Target, the GpW protein from Alphaproteobacteria: MADLATLIARRDALEGQMAAGVLTVEHDGKRVTYRNMAEMEAALSRLNRAIASASGTARVYTVRISTTKGL

Starting binder, a nanobody (VHH): QVQLVESGGGSVQAGGSLRLSCAASGKISSFSVVGWFRQAPGKEREGVAALIVSSRRGYYADSVKGRFTVSLDNAKNTVYLQMNSLKPEDTALYYCAARPRGSYYNSGRGGYAYWGQGTQVTVSA

A model of the two together, with the target as the first chain:
């Protein structure tokens, strides 16, 4: 399960290598090499969407749910 | 073509602060990364800081981490480098550079297609 903290750590690792202009990212003992910066940008975009979903999911987790069956 | 213009350089005593500006002729949102580089006489150019434009997050060389901060002002279409606690070792010609979004560039220069002319920073002991 990719929790928010894990997604943020992956994003930080990817962004750090993008900032350095390096196509290889090492994280959690895994090494990923991208073909070019556009592929790194696409991966970053996917991570940011996952982070947004995990943040929104965490807030939704506290929503009370009403059901008519109890009535 | 995109033009980048640095400003804000000057002379300052050790421990002082300066803020560099990088103004772009095109929208900064068209870039994926805006970086700051420096080159002292007789040395190779080195990366100092980089802003990931989509996230507004800054990344820093170890030698400047905690002292320098990169930021974006969308209203002014300008990226800043705030330099605090300056040291004589920070003396250099400072450049901003930008990487366009969607770059297929894989060079050791990190895909920076646009470069400014540089602004001099001199830190006296």
């Amino acid at each position: 399960m990719a929790d928010l903290a894990t997604l943020i750590a992956r994003r930080d690792a990817l962004e750090g290598q993008m900032a350095a202009g390096v196509l290889t990212v090492e994280h959690d003992g895994k090494r990923v090499t991208y073909r070019n910066m556009a592929e790194m940008e696409a991966a970053l975009s996917r991570l940011n969407r996952a982070i947004a979903s995990a943040s929104g999911t965490a807030r939704v987790y506290t929503v009370r749910i009403s059901t008519t069956k109890g009535l | 073509q995109v033009q980048l213009v640095e400003s804000g350089g000057g002379s300052v005593q050790a421990g002082g602060s300066l803020r560099l500006s990088c103004a772009a002729s095109g929208k900064i949102s068209s870039f994926s990364v805006v970086g700051w580089f420096r080159q002292a006489p007789g040395k190779e150019r080195e990366g100092v800081a980089a802003l990931i434009v989509s996230s507004r997050r800054g990344y820093y060389a170890d030698s400047v981490k905690g002292r320098f901060t990169v930021s974006l002002d969308n209203a002014k279409n300008t990226v800043y480098l705030q330099m605090n606690s300056l040291k004589p070792e920070d003396t250099a010609l400072y450049y901003c550079a930008a990487r366009p979004r969607g770059s297929y560039y894989n060079s050791g220069r990190g895909g920076y297609a646009y470069w400014g002319q540089g602004t001099q920073v001199t830190v006296s002991a």

The site on the target comprises helical residues R11, E15, G16, M18, A19, A20, M37, A38, E41, L44 and N48, and loop residues G21, L23, R35 and N36. Initially, the binder's CDR2 lies against target R11, E15, G16 and A19, CDR1 meets E41, and CDR3 reaches M18, N36, M37, A38 and E41. Numbering is sequential along each chain, with no antibody scheme.

The structures and binding effects here, however plausible, are computed rather than measured. Each mutant is made from, and compared with, the incumbent, the best design so far.

## Mutant 1

Does S32A make the binder worse than the starting design?

Prediction: No, it binds about the same, and the mutation is not kept. In CDR1, S32 hydrogen-bonds to target E41. Alanine loses that bond but still rests against E41, while binder S103 gains a backbone bond to target M37. The hydroxyl seems dispensable here.

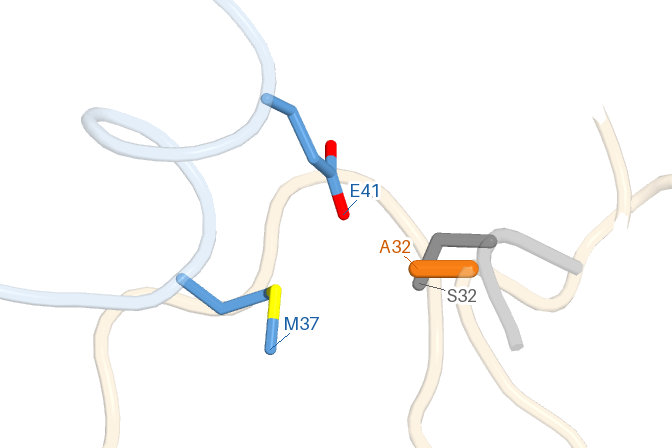
S32A near target M37 and E41, with the old side chain gray, the new one orange and target residues blue. Each close-up shows one of several predicted models, with close polar atoms joined by dashes; only those that persist from model to model count as bonds in the text.

## Mutant 2

Is S55D+R57W+S103T+G110W worth making?

Prediction: Probably not; binding is expected to fall. In CDR2, S55 hydrogen-bonds to target E15 and R57 forms a salt bridge with it; the CDR3 mutations lie by target A38 and G21. The mutant cannot be placed reliably, but removing a positive charge and adding a negative one beside a glutamate is plausibly costly.

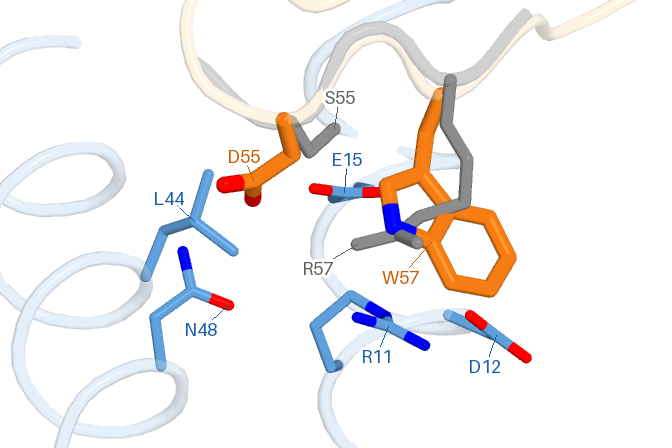
R57W and S55D overlaid on the incumbent's pose, near target R11, D12 and E15.

## Mutant 3

What does R57W+R99L+G102I do to affinity?

Prediction: It lowers it. Tryptophan cannot keep R57's salt bridge, and leucine's side chain cannot replace R99's hydrogen bond from CDR3 to the target M18 backbone. Isoleucine adds bulk where G102's backbone bonds to target E41. The new pose is uncertain, and any of these could be responsible.

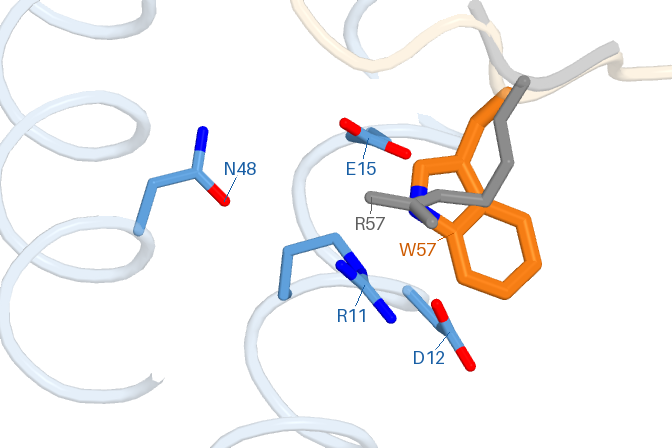
R57W overlaid on the incumbent's pose, near target R11, D12 and E15.

## Mutant 4

Is the binder worse than the incumbent after S32Y?

Prediction: Yes, it binds worse. A large ring replaces the small serine against target E41. No dependable pose emerges, so crowding in this arrangement of the loops is only a possibility.

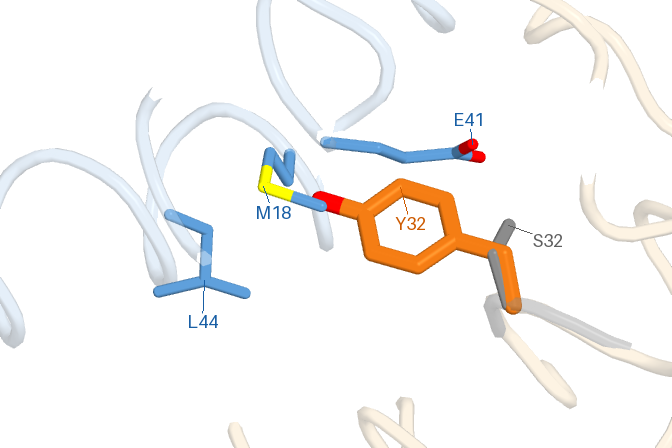
S32Y overlaid on the incumbent's pose, near target M18, E41 and L44.

## Mutant 5

Would Y104Q be worthwhile?

Prediction: Probably, yes. A gain in binding is expected, and this mutant becomes the incumbent. In CDR3, Y104 lies against target N36 and A38. Glutamine instead hydrogen-bonds to N36, and neighbouring binder Y105 gains a backbone bond to target M37. A flexible amide may suit this polar spot better than a ring.

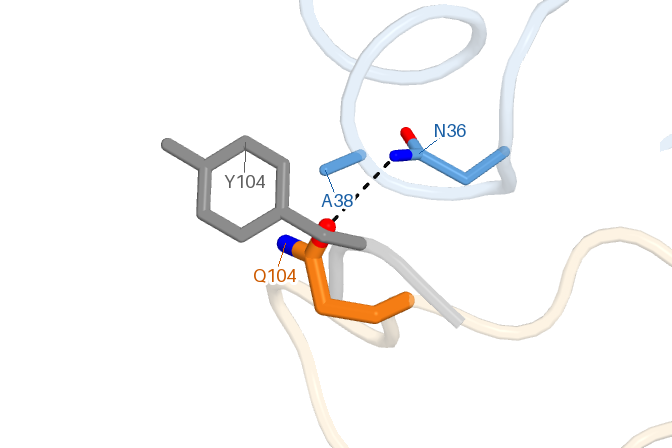
Y104Q beside target N36 and A38.

## Mutant 6

How does V33I+R57K+R99Q affect affinity?

Prediction: It lowers it. The mutations enlarge CDR1's V33, which grazes target M18 and A19, and shorten the side chains that reach target E15 and the M18 backbone. Without a trustworthy pose, the contacts cannot apportion the loss.

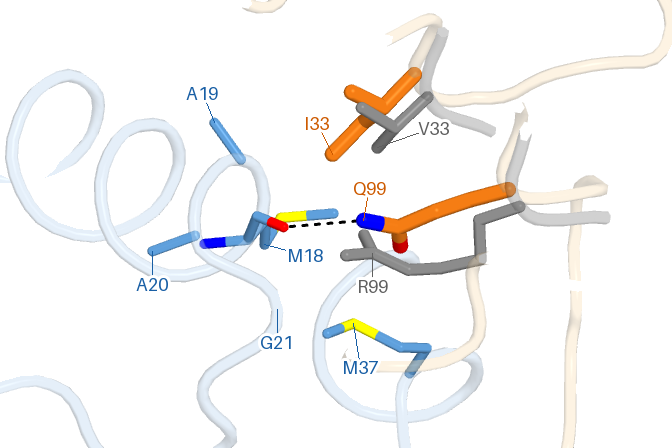
R99Q and V33I near target M18, A19 and M37.

## Mutant 7

Does I52Y+R99T+R101K+G108W leave the binder worse than the incumbent?

Prediction: Yes, it binds far worse. CDR2's I52 nestles against target E15, M18 and A19, while G108 skims the target loop from G21 to L23. Aromatic rings may overfill these spaces, and threonine may be too short for R99's bond to M18. Binder R101 only brushes target E41. With the new pose unresolved, these explanations are tentative.

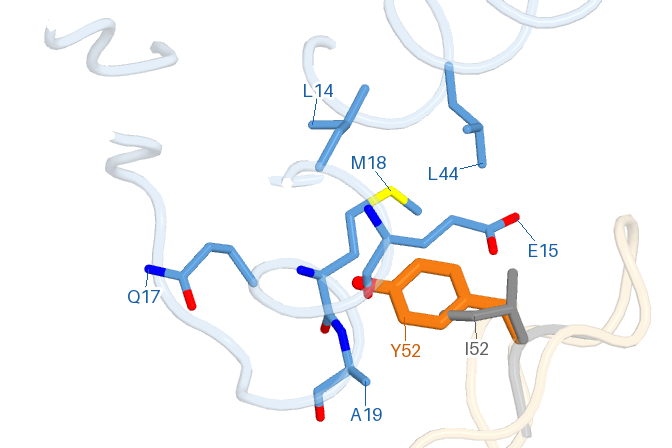
I52Y overlaid on the incumbent's pose, near target E15, M18 and A19.

## Mutant 8

Is there a case for P100R+Q104T+S107N+G110M?

Prediction: Probably not; binding is expected to drop. Of these CDR3 residues, Q104 bonds to target N36, while the others make only glancing contacts. Replacing a proline and a glycine could reshape the loop, though no reliable pose confirms it.

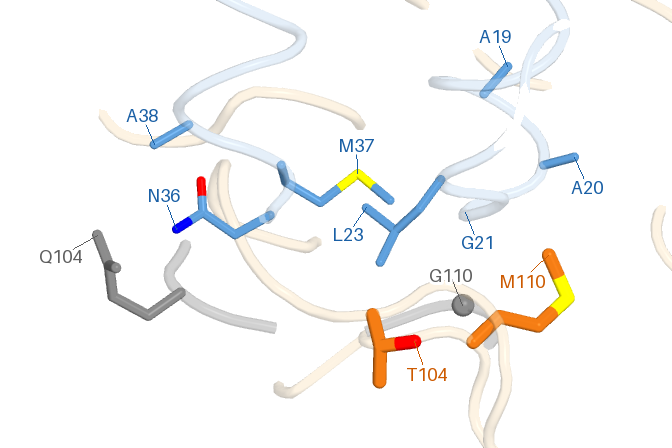
G110M and Q104T overlaid on the incumbent's pose, near target A20, G21 and N36.

## Mutant 9

What does R109K do to affinity?

Prediction: Nothing meaningful; affinity holds steady and the incumbent stays. CDR3's R109 makes a backbone-to-backbone hydrogen bond with target G21. Lysine keeps the charge but has no lasting target contact, suggesting that the bond contributes little.

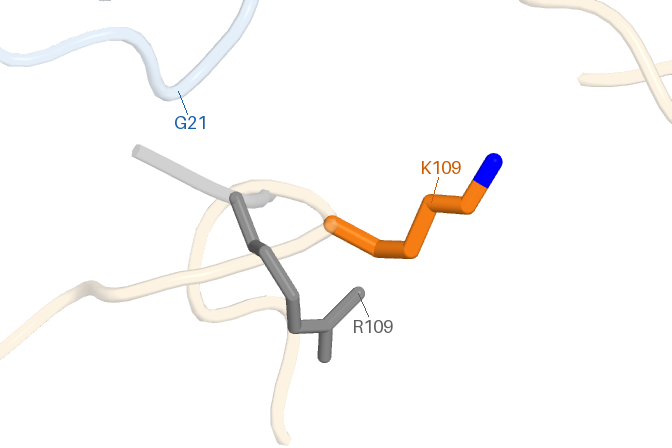
R109K beside target G21.

## Mutant 10

Is the binder worse after R57K?

Prediction: Yes, it binds far worse. R57 pairs with target E15 and lies against target R11 despite their like charges. Lysine retains the charge, yet yields no settled pose. Arginine's reach and flat guanidinium group, able to stack and donate several hydrogen bonds, probably matter beyond charge alone.

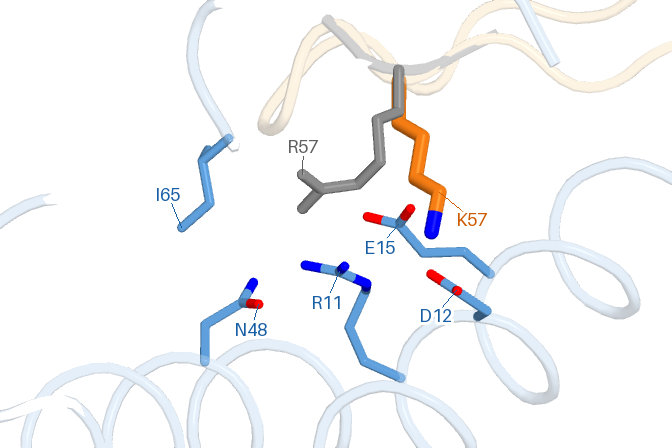
R57K overlaid on the incumbent's pose, near target R11, D12 and E15.

## Mutant 11

Is V33I worth making?

Prediction: Probably not; weaker binding is expected. V33 only lightly meets target M18 and A19. The mutant's contacts are uncertain, but an extra carbon may crowd this spot or disturb the binder's own packing.

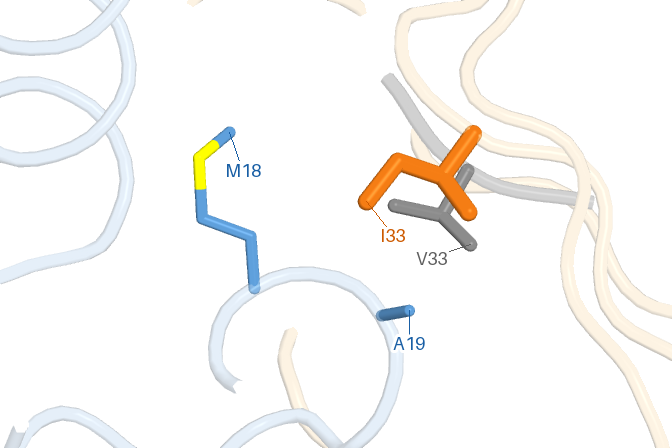
V33I beside target M18 and A19.

## Mutant 12

What happens to affinity with S32Y+R57K+R109K?

Prediction: It falls sharply. No clear pose is available, but the single mutants offer a guide. R57K, at the salt bridge to target E15, produces a large predicted loss alone and could account for this one. S32Y, beside target E41, may add to it.

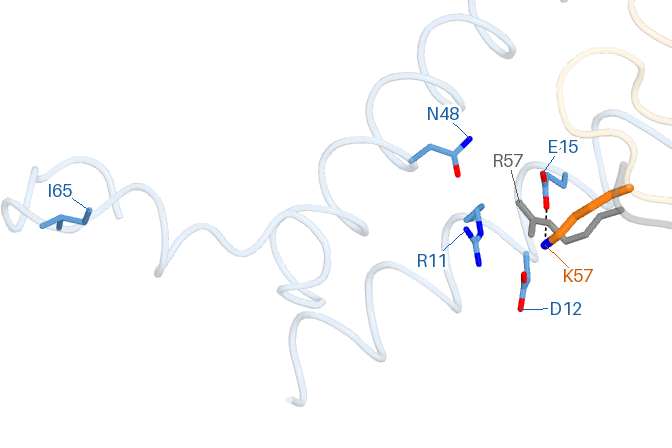
R57K near target R11, D12 and E15.

## Mutant 13

With Q104 in place, does S32Y make the binder worse?

Prediction: Yes, it binds worse. S32 now scarcely reaches target E41, and tyrosine again leaves the pose undetermined. The cost therefore seems to come from accommodating the ring more than from losing a serine contact.

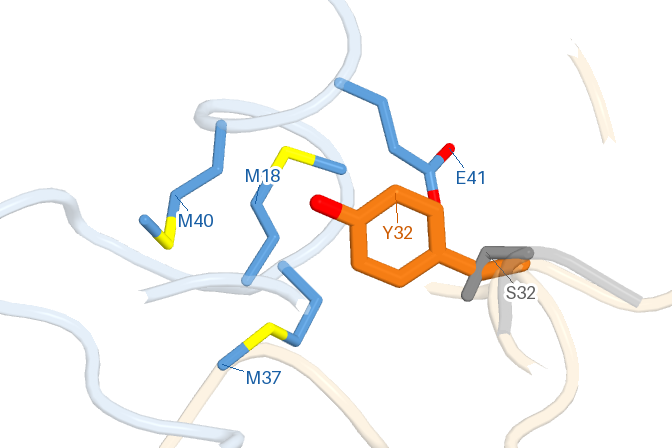
S32Y overlaid on the incumbent's pose, near target M18, M37 and E41.

## Mutant 14

Would S32H+I52Y+Y105Q+G108L be worthwhile?

Prediction: Probably not; binding is expected to weaken. Side chains grow beside target E41, M18 and G21, and Y105, whose backbone bonds to target M37, loses its ring. As in mutant 7, bulk at binder positions 52 and 108 is suspect, but neither is isolated and the new contacts are unknown.

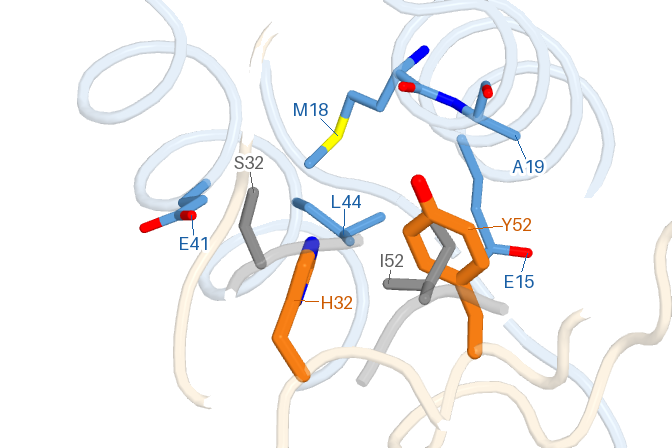
I52Y and S32H near target E15, M18, A19 and E41.

## Mutant 15

How does G102Y affect affinity?

Prediction: It lowers it. CDR3's G102 hydrogen-bonds to target E41 through its backbone. Glycine may permit a close approach or a turn that tyrosine hinders, although the mutant's placement is too uncertain to tell.

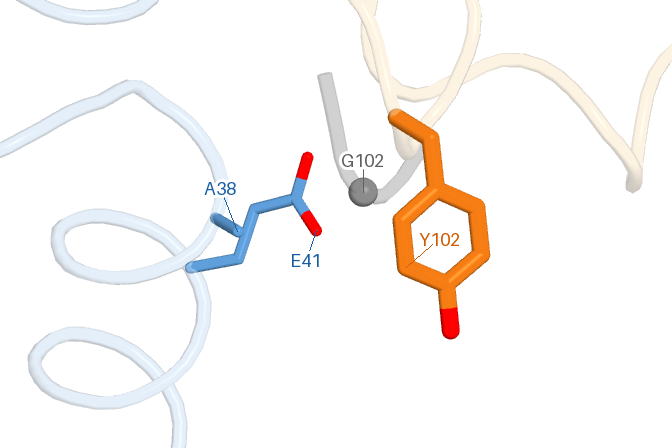
G102Y overlaid on the incumbent's pose, near target A38 and E41.

## Mutant 16

Is the binder worse than the incumbent after Y59W+Q104T+N106D?

Prediction: No, it binds better, and all three mutations carry forward. In CDR2, W59 gives up tyrosine's contacts with target E15, including a hydrogen bond, but still covers G16 and A19. In CDR3, T104 loses the bond to target N36, while D106 now rests on target L23 and bonds to its backbone.

The pose shifts, bringing binder S32, V33 and R57 against target M37, M18 and E15, respectively. Binder I52 leaves target A19, and S55 and G102 lose their hydrogen bonds. This mutant alone cannot show which mutation helps.

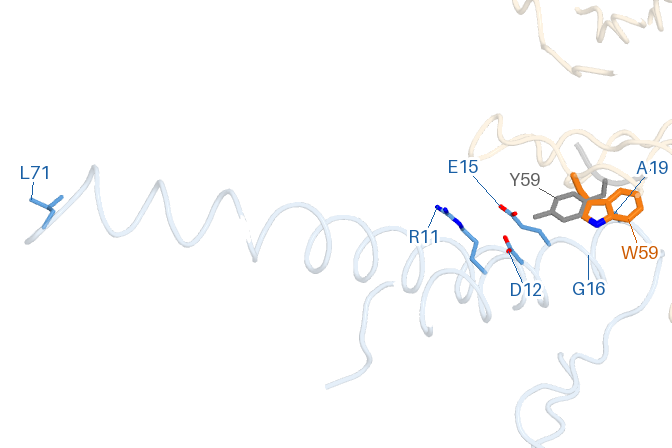
Y59W near target E15, G16 and A19.

## Mutant 17

Is the reversion W59Y worth making?

Prediction: Probably not; binding is expected to fall, so W59 stays. Tyrosine regains its bond to target E15, and the pose shifts, restoring the bonds from binder S55 and G102. However, binder S32 leaves target M37, and R99 and R101 lose bonds to the backbones of target V22 and A38.

This isolates a benefit from tryptophan. Its broad ring may better cover the helix surface left open by the target's small G16 and A19, favoring a different pose.

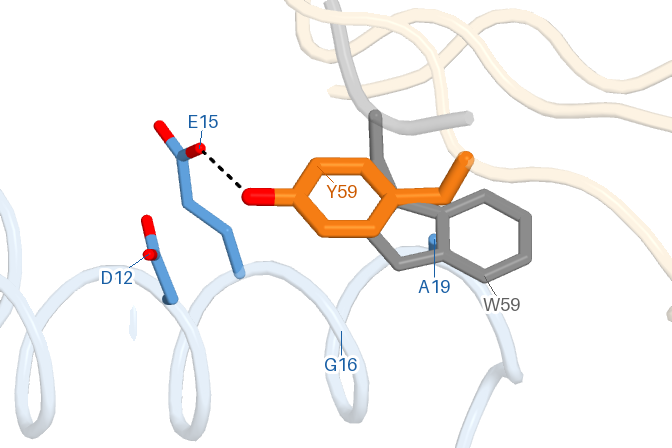
W59Y near target E15, G16 and A19.

## Mutant 18

What does S32Y+R99Q+T104R+R109K do to affinity?

Prediction: It raises it greatly, and this mutant becomes the incumbent. Y32 loses serine's hydrogen bond to target E41 but spreads across M37, A38 and E41. Q99 keeps the bond to the target M18 backbone while shedding arginine's other contacts. Neither R104 nor K109 steadily touches the target.

The pose shifts again. Binder S54 bonds to target E41 and G111 to target G21, while binder R101 and S103 lose backbone bonds and D106 no longer rests on target L23. S32Y alone is unfavorable in earlier backgrounds, so the changed surroundings may make room for its ring. No single mutation can be credited.

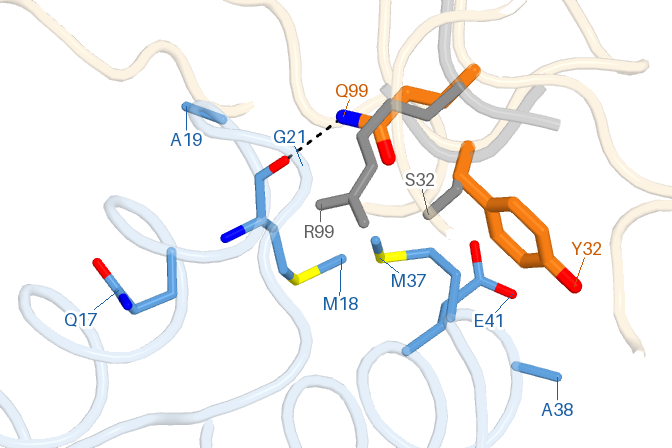
R99Q and S32Y near target M18, M37, A38 and E41.

## The resulting design

The best design is mutant 18, predicted to bind far better than the start. It carries S32Y+Y59W+R99Q+Y104R+N106D+R109K.

Its sequence: QVQLVESGGGSVQAGGSLRLSCAASGKISSFYVVGWFRQAPGKEREGVAALIVSSRRGWYADSVKGRFTVSLDNAKNTVYLQMNSLKPEDTALYYCAAQPRGSRYDSGKGGYAYWGQGTQVTVSA

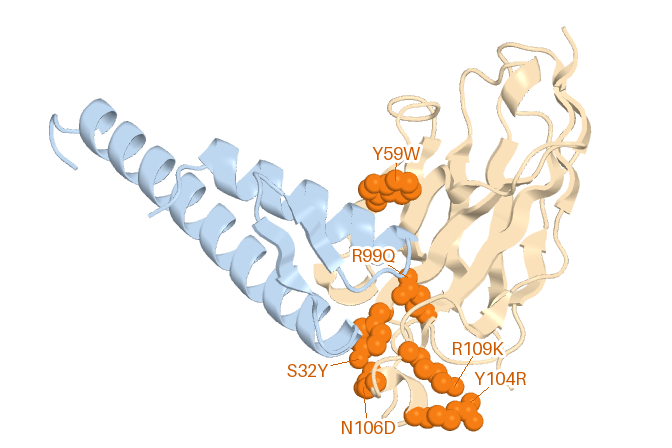
The whole final complex, with the target pale blue, the binder pale orange and side chains that differ from the start as orange spheres.

## What this target wants

The predictions most clearly favor two CDR2 residues: arginine at 57, against target R11 and E15, and tryptophan at 59, over target G16 and A19. Compact nonpolar side chains at binder 33, 50 and 52 cover target M18 and A19. Binder Q99, Y112 and G111 hydrogen-bond to the target backbone at M18, A19 and G21, respectively.

Across the site, target E41 takes a hydrogen bond from binder S54 and a salt bridge from R101, and target N36 bonds to the backbone of binder D106. Tyrosine at binder 32 covers target M37, A38 and E41, but is favored only in the final combination. Binder positions 104 and 109 appear to need no lasting target contact.

The predictions argue against replacing R57, even with lysine, returning W59 to tyrosine, or enlarging V33 or G102 in the backgrounds tried. Bulk at binder 52 and 108 and an acid at 55 also look unfavorable, though that evidence comes only from combined mutations.